The binder covers a mostly helical surface of importin alpha from Blepharisma stoltei, where nonpolar side chains, including a tryptophan, lie among charged and polar ones. It is a 64-residue minibinder that meets this surface with two helices and a residue of the loop between them.

Target sequence: MLSNICTEKKEAVEGLLERKVYEKLLKVLKEDSEDVKKEAIWAIGNTATVCDVEQARRVAQIGLIGEMISLLDKMKASQKVALEGLTEYFEKDKNIVGSEERSRLIGMLDRMIEEGENSAKAVSLRLMLIDINNSEGNN

Starting binder: PSEADKRFRREVARRFARLAGIEIAASGERAERAEEELYELIDVLEEIGIEEAFQRFKRREGIQ

Computed backbone of the complex, before any changes:
């Protein structure tokens, strides 16, 4: 039963990838109203919970994770959902985005911590990102 | 584009995003229904396009 449920959700994500659903959600994130973008962020975050590593990489290749990061400052109501999703994506693949996007995200997380917005999740994700950056430097 | 056109496109996008989210998050019949509705929406838009879908919507609703 547990195996069947996991398989069904991965198959659902695969179907969404094949039907170009995530590309359409990217268009929403770039062009639509805030309340429609909230729906898209919710769907992308749900995907993070159930997808496998290869599916996560395909979502990232579309540009969805980068766009979700870019919206973080603009969409306070979606920050909690977005942070939860981002944490899941980085847990699946620490290199899910490039170093430039990681640095931008760290900057956004610093502002959230200073302002007391979603501080616990922001601190946790920031530590993960710093650890990733240190690994790449191999200093 | 008219205000009615902008509103229609926004509602289509909202439904699209919502159905995708439900399909992934829900279980059982609710997830299955969301998947069916989402794929039907995609199929219709691929077949006739967003402009023709809007024209059909206007005729059905009596909008100029």
């Amino acid at each position: 039963m547990l195996s069947n449920i996991c398989t069904e959700k991965k198959e659902a994500v695969e179907g969404l990838l094949e039907r170009k659903v995530y590309e359409k959600l990217l268009k929403v994130l770039k062009e639509d109203s805030e309340d429609v973008k909230k729906e898209a962020i919710w769907a992308i975050g749900n995907t993070a919970t159930v997808c496998d590593v290869e599916q996560a990489r395909r979502v990232a290749q579309i540009g969805l994770i980068g766009e979700m990061i870019s919206l973080l400052d603009k969409m306070k109501a979606s920050q909690k959902v977005a942070l939860e999703g981002l944490t899941e994506y980085f847990e699946k693949d620490k290199n899910i985005v490039g170093s430039e996007e990681r640095s931008r995200l760290i900057g956004m997380l610093d502002r959230m911590i200073e302002e007391g917005e979603n501080s616990a999740k922001a601190v946790s994700l920031r530590l993960m990102l710093i650890d990733i950056n240190n690994s790449e430097g191999n200093n | 584009p008219s205000e009615a056109d902008k509103r229609f496109r926004r509602e289509v996008a909202r439904r699209f995003a919502r159905l995708a989210g439900i399909e992934i998050a829900a279980s059982g019949e609710r997830a299955e229904r969301a998947e069916e509705e989402l794929y039907e929406l995609i199929d219709v838009l691929e077949e006739i396009g967003i402009e023709e879908a809007f024209q059909r919507f206007k005729r059905r609703e009596g909008i100029q």

All structures here are computer models, and every effect on binding is predicted from them rather than measured. Each candidate is made from the parent, the best design so far, and compared with it.

## Candidate 1

Binder Ile24, in the first helix, touches target Ala12, Val13, Leu16, Asn46 and Val50 and makes a backbone hydrogen bond to Lys9. What does Ile24Leu do?

Prediction: The candidate scores above the parent and replaces it. Leu24 trades target Val50 and the Lys9 bond for Thr47, while binder Arg18 gains contact with target Trp42. Leucine branches farther from the backbone, which may suit this patch better.

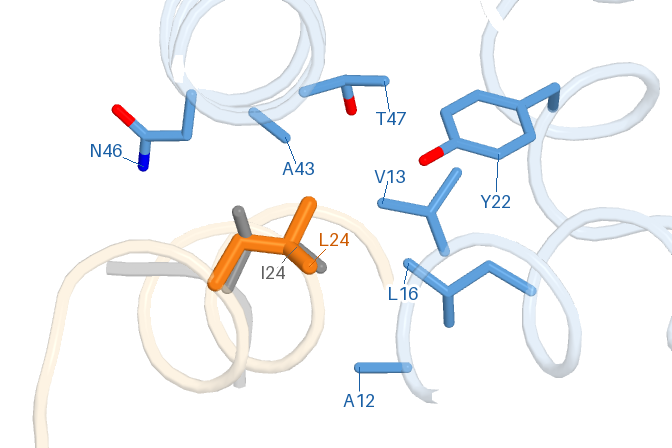
Ile24Leu, with the old side chain gray, the new one orange, and target residues including Val13, Leu16 and Thr47 blue. The close-ups each come from a single predicted structure, whose polar contacts are dashed; a bond that most other predictions lack is treated as absent in the text.

## Candidate 2

In the binder's first helix, Gly21 makes a backbone hydrogen bond to target Asn46, Ile22 touches target Trp42, and Glu23 meets target Lys9 and Ala12. How does Gly21Asn + Ile22Asp + Glu23Tyr fare?

Prediction: It is predicted to bind far worse. Asn21 adds hydrogen bonds to the target backbone and Tyr23 reaches target Leu16, but Asp22 leaves Trp42 and neighboring contacts disappear. Crowding at position 21 or lost nonpolar packing could be responsible.

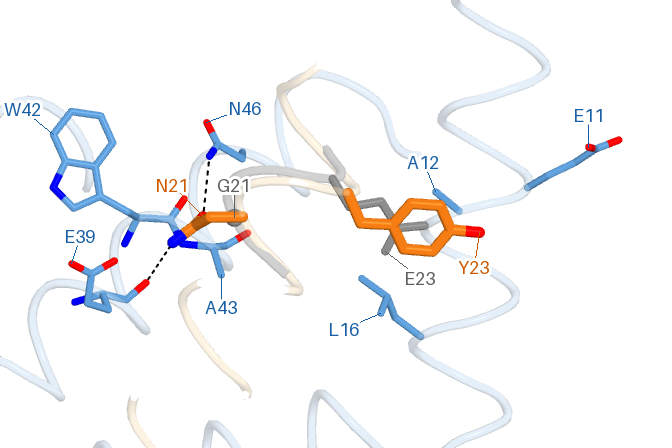
Gly21Asn and Glu23Tyr beside target Ala12, Leu16, Trp42 and Asn46.

## Candidate 3

Binder Arg14, in the first helix, forms a salt bridge with target Asp35 and touches Val36, while binder Ile22 and Ala25 rest against target Trp42. What follows from Arg14His + Ile22Met + Ala25Tyr?

Prediction: It scores level with the parent, which stays. His14 loses the bridge but touches target Val36 and Glu39, and Met22 and Tyr25 both retain Trp42. The tryptophan seems to accept larger neighbors, though gains and losses may cancel.

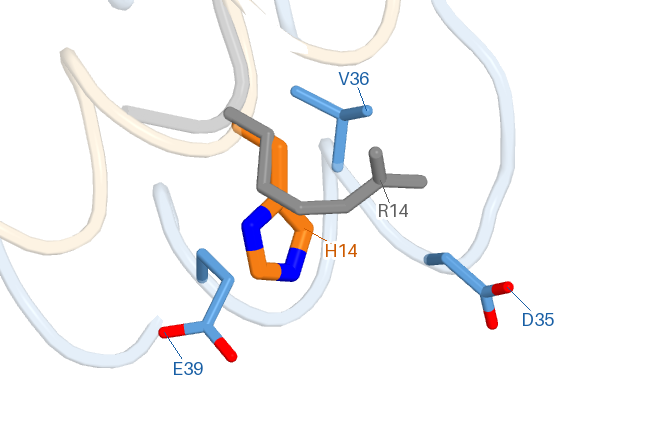
Arg14His near target Asp35, Val36 and Glu39.

## Candidate 4

Along the first helix, binder Ala13 grazes target Val28, Asp32 and Val36, and binder Phe16 touches target Val21 and Lys24. Binder Leu24 occupies the patch of target Ala12, Val13, Leu16, Asn46 and Thr47. What about Ala13Lys + Phe16Ile + Leu24Asn?

Prediction: It heavily underperforms in silico. Lys13 gains a salt bridge to target Asp32 and Asn24 hydrogen-bonds to Thr47, but Ile16 has no lasting contact. Asn24 also leaves the patch's nonpolar residues, a loss that plausibly outweighs the new bonds.

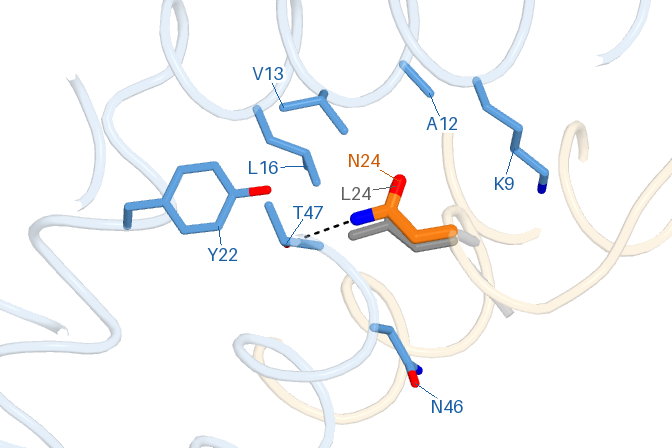
Leu24Asn among target Lys9, Leu16, Asn46 and Thr47.

## Candidate 5

In the starting binder's first helix, Arg10 touches target Val36, Ala17 lies against target Glu39, and Ile22 meets target Trp42, as they still do in the parent. What does Arg10Pro + Ala17Lys + Ile22Leu bring?

Prediction: It scores far below the parent. No reliable bound arrangement emerges, so contacts cannot explain the result. Proline may disturb the helix, or lysine may not fit where alanine sits.

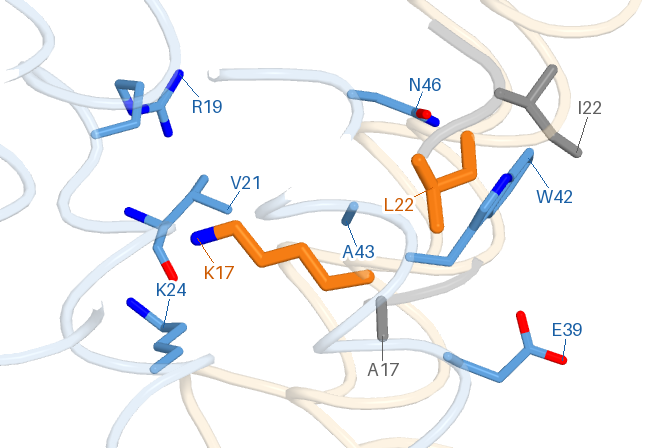
Ala17Lys and Ile22Leu, overlaid on the parent's pose, near target Glu39 and Trp42.

## Candidate 6

Binder Leu24 contacts the nonpolar target residues Ala12, Val13 and Leu16, along with polar Asn46 and Thr47. How does Leu24Glu compare?

Prediction: This candidate is predicted to bind much worse, and its placement on the target is uncertain. Burying a negative charge against nonpolar side chains is the likely cost.

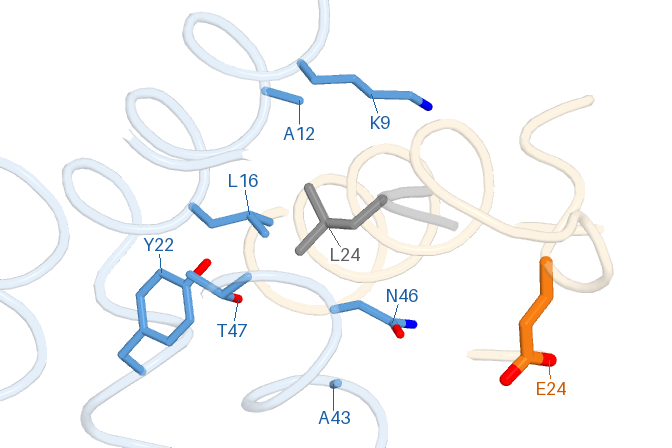
Leu24Glu, overlaid on the parent's pose, near target Ala12, Leu16 and Thr47.

## Candidate 7

Leu24Tyr puts an aromatic ring where the binder's leucine meets that same patch around target Leu16. What is the effect?

Prediction: Tyrosine scores far below leucine, and the model finds no convincing way to seat the binder. The ring is probably too bulky or rigid, suggesting that shape matters alongside nonpolar character.

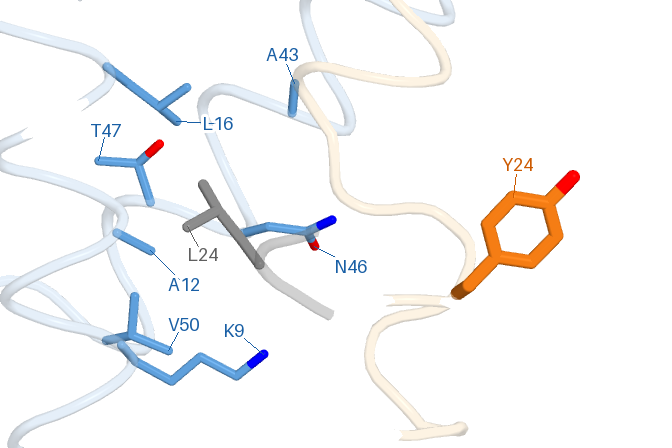
Leu24Tyr, overlaid on the parent's pose, near target Leu16, Asn46 and Val50.

## Candidate 8

Binder Tyr39 and Ile42, in the second helix, lean on target Arg19, while binder Leu24 fills its patch. How does Leu24Ser + Tyr39Glu + Ile42Tyr perform?

Prediction: It underperforms in silico by a wide margin, with no trustworthy complex to inspect. Small, polar serine may leave the patch unfilled, although the second-helix edits could contribute.

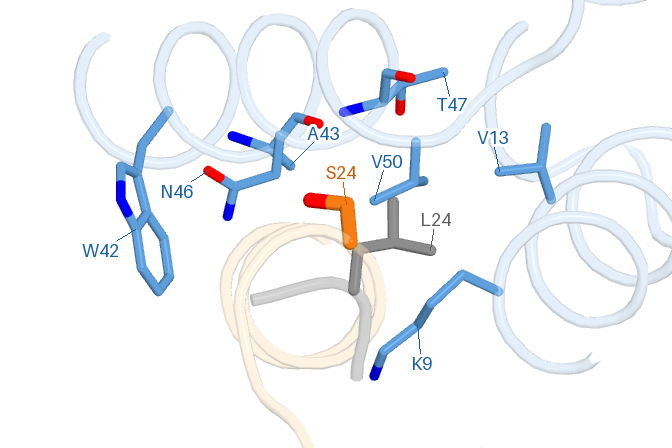
Leu24Ser, overlaid on the parent's pose, near target Val13, Asn46 and Thr47.

## Candidate 9

Ala26, in the binder's loop, makes a backbone hydrogen bond to target Lys9. What happens with Ala26Arg?

Prediction: It is predicted to bind far worse. The bond survives, but binder Arg18 and Ala25 lose target Trp42, and binder Leu24 loses target Ala12. In this parent, arginine may shift the loop and the adjoining helix.

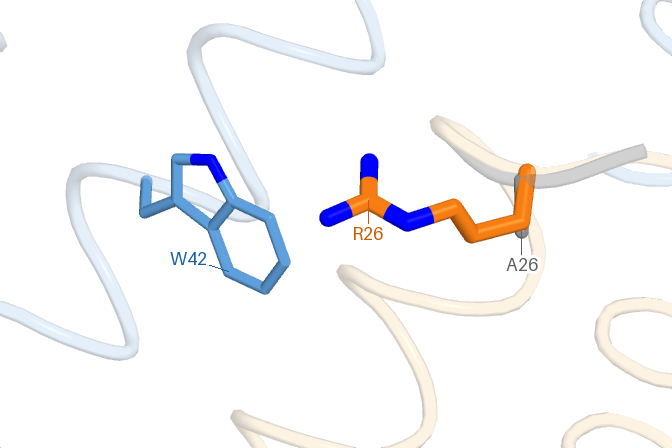
Ala26Arg with target Trp42.

## Candidate 10

Binder Gly21 has no side chain and bonds to target Asn46 through its backbone. What does Gly21Tyr change?

Prediction: The candidate scores far below the parent. Tyr21 touches target Trp42, Ala43 and Asn46, but the backbone bond goes, and binder Arg18 and Ile22 lose Trp42. Binder Leu24 also loses target Ala12. Glycine probably permits a close approach that the ring obstructs.

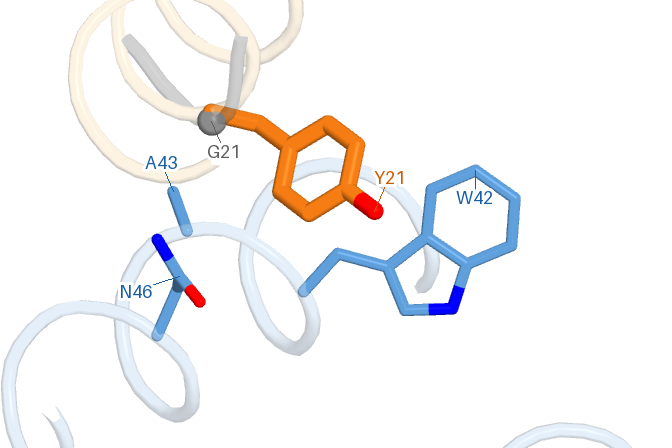
Gly21Tyr beside target Trp42, Ala43 and Asn46.

## Candidate 11

Binder Arg14 pairs with target Asp35 and touches Val36. What comes of reversing its charge with Arg14Glu?

Prediction: The edit underperforms in silico. Glu14 keeps Val36 but loses the salt bridge and sits near target Glu39. Binder Arg18 loses target Trp42, and binder Leu24 loses target Val13. Charge repulsion could explain why glutamate fares worse than the histidine in candidate 3.

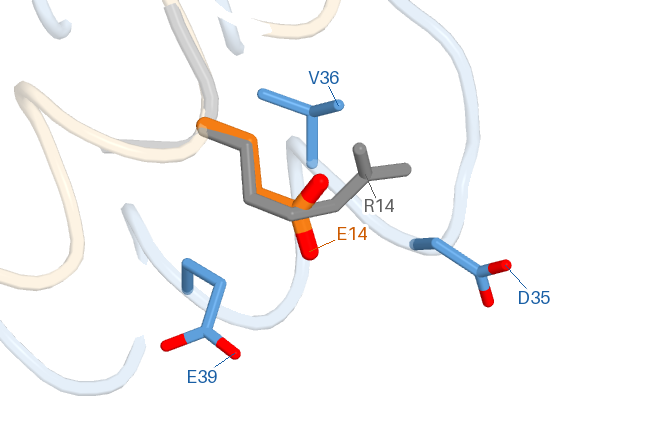
Arg14Glu near target Asp35, Val36 and Glu39.

## Candidate 12

Binder Phe16 touches target Val21 and Lys24. In the binder's second helix, Glu35 has no stable target contact and Ile42 meets target Arg19. Where does Phe16Ile + Glu35Arg + Ile42Leu land?

Prediction: It outperforms the parent in silico, and all three edits carry forward. Ile16 keeps only Lys24, Leu42 reaches both Arg19 and Lys24, and Arg35 still lacks a steady partner. Binder Ala20 gains target Leu16. The helices may settle more snugly, but no single edit can be credited.

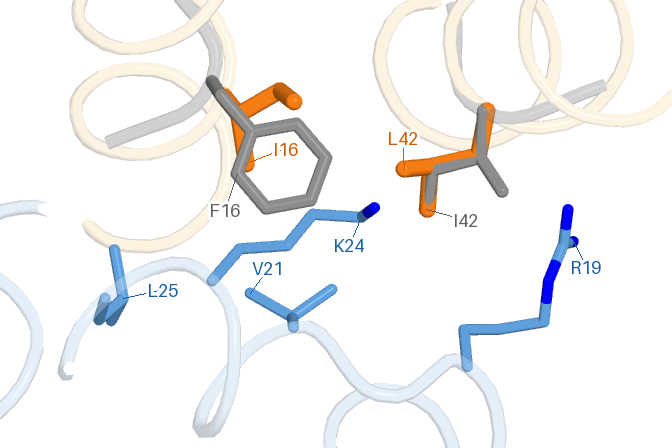
Phe16Ile and Ile42Leu with target Arg19, Val21, Lys24 and Leu25.

## Candidate 13

Binder Glu23 and Ala26 make backbone bonds to target Lys9, and Glu23 also touches target Ala12. Binder Glu32, in the second helix, has no lasting target contact. What does Glu23Leu + Ala26Arg + Glu32Arg do?

Prediction: It is predicted to bind about as well as the parent, which is retained. Contacts are unchanged and do not explain why Arg26 is tolerated here but not in candidate 9. The new parent or the accompanying edits may matter.

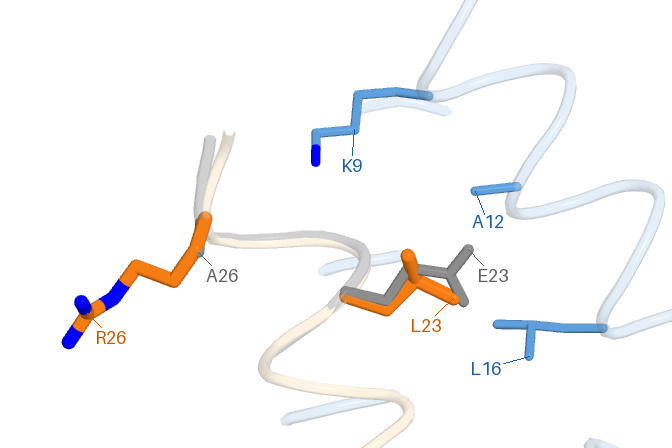
Glu23Leu and Ala26Arg near target Lys9, Ala12 and Leu16.

## Candidate 14

In the binder's first helix, Ile16 touches target Lys24, Leu19 has no regular target partner, and Leu24 fills its patch. How does Ile16Phe + Leu19Ala + Leu24Pro fare?

Prediction: It scores far below the parent. Phe16 reaches target Val21, Lys24 and Leu25, but Pro24 retains only target Leu16, and binder Glu23 loses target Lys9 and Ala12. Proline, which lacks a backbone amide hydrogen, may distort this end of the helix.

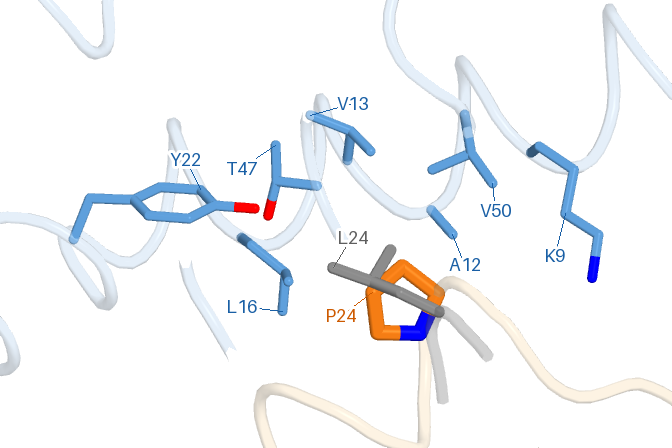
Leu24Pro among target Lys9, Ala12, Val13 and Leu16.

## Candidate 15

Binder Glu23 touches target Ala12 and bonds to Lys9. What does Glu23Leu do alone?

Prediction: It matches the parent in silico and is not kept. Leu23 preserves both contacts and adds target Leu16. The Lys9 bond uses the binder's backbone, which may explain why this swap matters so little.

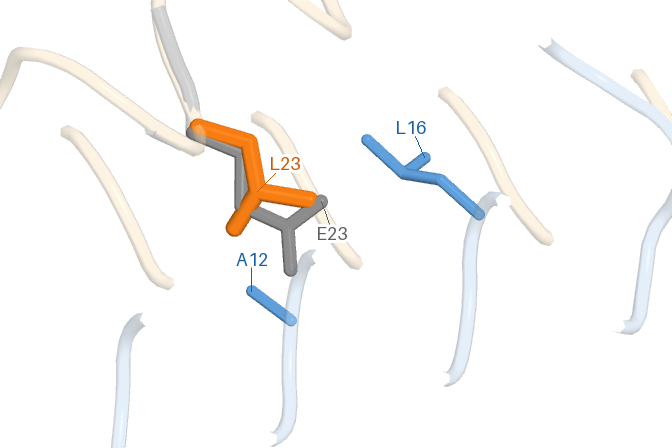
Glu23Leu beside target Ala12 and Leu16.

## Candidate 16

Binder Ala20 touches target Leu16, and binder Gly21 bonds to target Asn46. From the second helix, binder Asp43 forms a salt bridge with target Arg19. What about Ala20Phe + Gly21His + Asp43Glu?

Prediction: It is predicted to bind much worse, and the binder cannot be placed with confidence. Asp43Glu preserves charge, so the likelier cause is putting rings where the first helix lies close to the target.

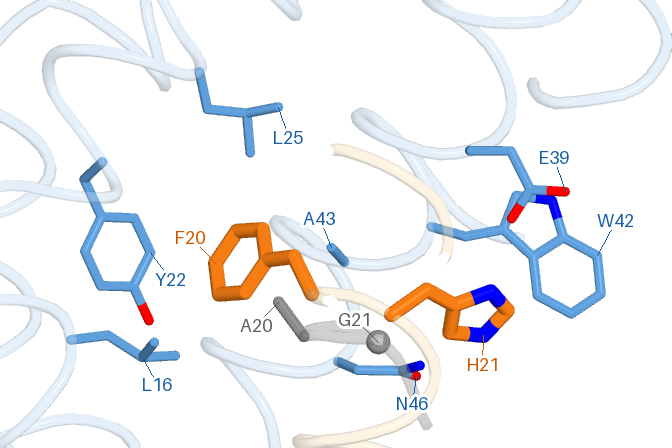
Ala20Phe and Gly21His with target Leu16, Trp42 and Asn46.

## Candidate 17

Binder Glu32 makes no persistent contact with the target. How does Glu32Arg compare on its own?

Prediction: It scores about the same, so the parent stays. Arg32 also finds no steady partner, presumably leaving its charge too distant to matter.

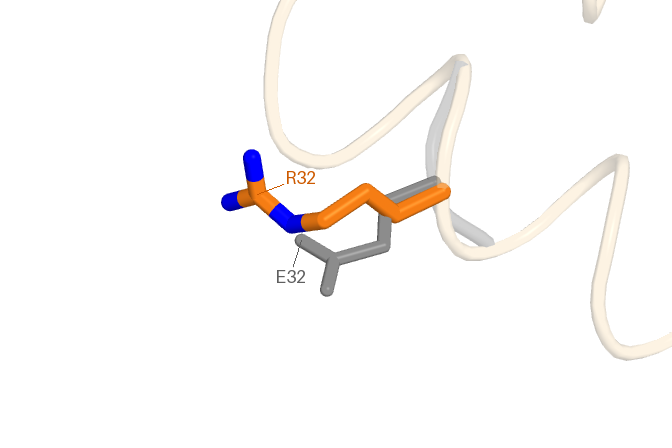
Glu32Arg, with no target residue near enough to be drawn.

## Candidate 18

Along the binder's first helix, Arg10 touches target Val36, Arg18 forms a salt bridge with target Glu39, and Ala25 meets target Trp42. What follows from Arg10Tyr + Arg18Lys + Ala25Leu?

Prediction: The combination underperforms in silico. Tyr10 keeps Val36 and hydrogen-bonds to target Ser33, and Leu25 keeps Trp42, but Lys18 only brushes Glu39 and Trp42. The lost salt bridge is a plausible cause, since lysine has arginine's charge but less reach.

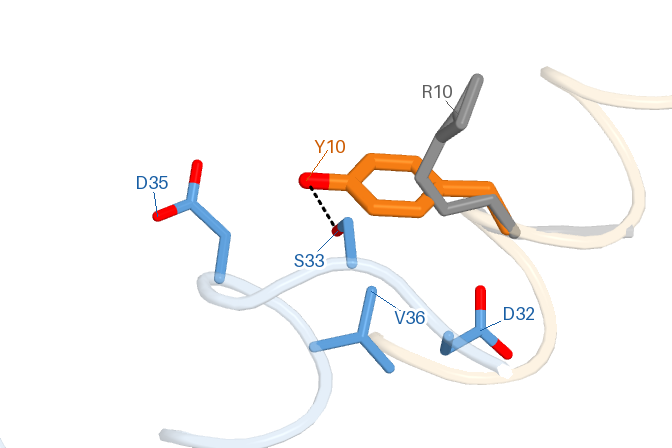
Arg10Tyr near target Asp32, Ser33, Asp35 and Val36.

## Candidate 19

Binder Ala13 grazes target Val28, Asp32 and Val36, binder Leu19 has no stable target contact, and binder Glu23 meets target Lys9 and Ala12. What does Ala13Gly + Leu19Asn + Glu23Leu bring?

Prediction: It scores on a par with the parent and is not adopted. Gly13 remains marginal and Asn19 unengaged. Leu23 adds target Leu16 and binder Leu42 adds target Val21, while binder Ala20 and Tyr39 lose their contacts. These shifts may offset one another.

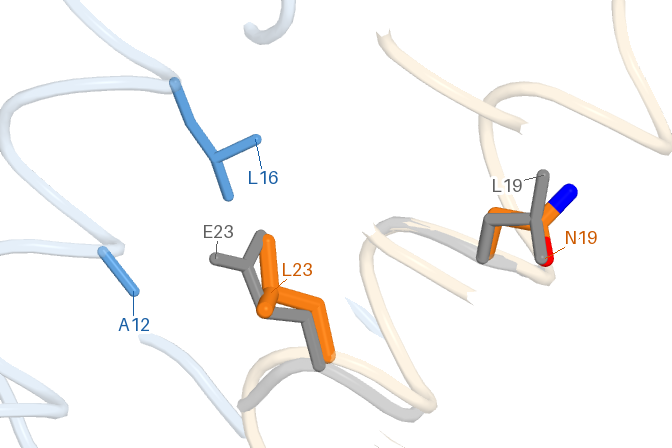
Glu23Leu and Leu19Asn with target Ala12 and Leu16.

## What the target wants

The best design is candidate 12, which carries Phe16Ile + Ile24Leu + Glu35Arg + Ile42Leu and is predicted to bind better than the start.

Final binder: PSEADKRFRREVARRIARLAGIELAASGERAERAREELYELLDVLEEIGIEEAFQRFKRREGIQ

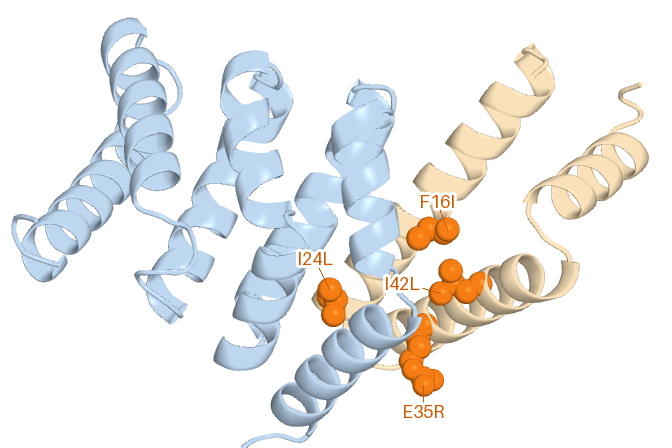
The whole final complex, with the target pale blue, the binder pale orange, and side chains that differ from the start as orange spheres.

The predictions favor leucine at binder position 24, against target Ala12, Val13, Leu16, Asn46 and Thr47. Isoleucine scores below it, and glutamate and tyrosine far below, as do combinations containing asparagine, serine or proline there. They also favor glycine at binder position 21, whose backbone bonds to target Asn46. Small residues appear preferable at binder positions 17 and 20, though that evidence comes only from combined edits.

Around this core, the favored design pairs binder Arg14 and Arg18 with target Asp35 and Glu39, and rests nonpolar binder Ile22 and Ala25 on target Trp42. The backbone at binder positions 23 and 26 holds target Lys9. The second helix surrounds target Arg19 with binder Tyr39, Leu42 and the acidic Asp43 and Glu46, while aliphatic binder Ile16 and Leu42 meet target Lys24.

The predictions argue against bulk at binder position 21, negative charge at 14 and, less directly, proline in the first helix. Arginine at 26 is risky and depends on context, whereas leucine at 23 and arginine at 32 make little difference. Above all, they favor preserving the close fit of the first helix over adding contacts at its expense.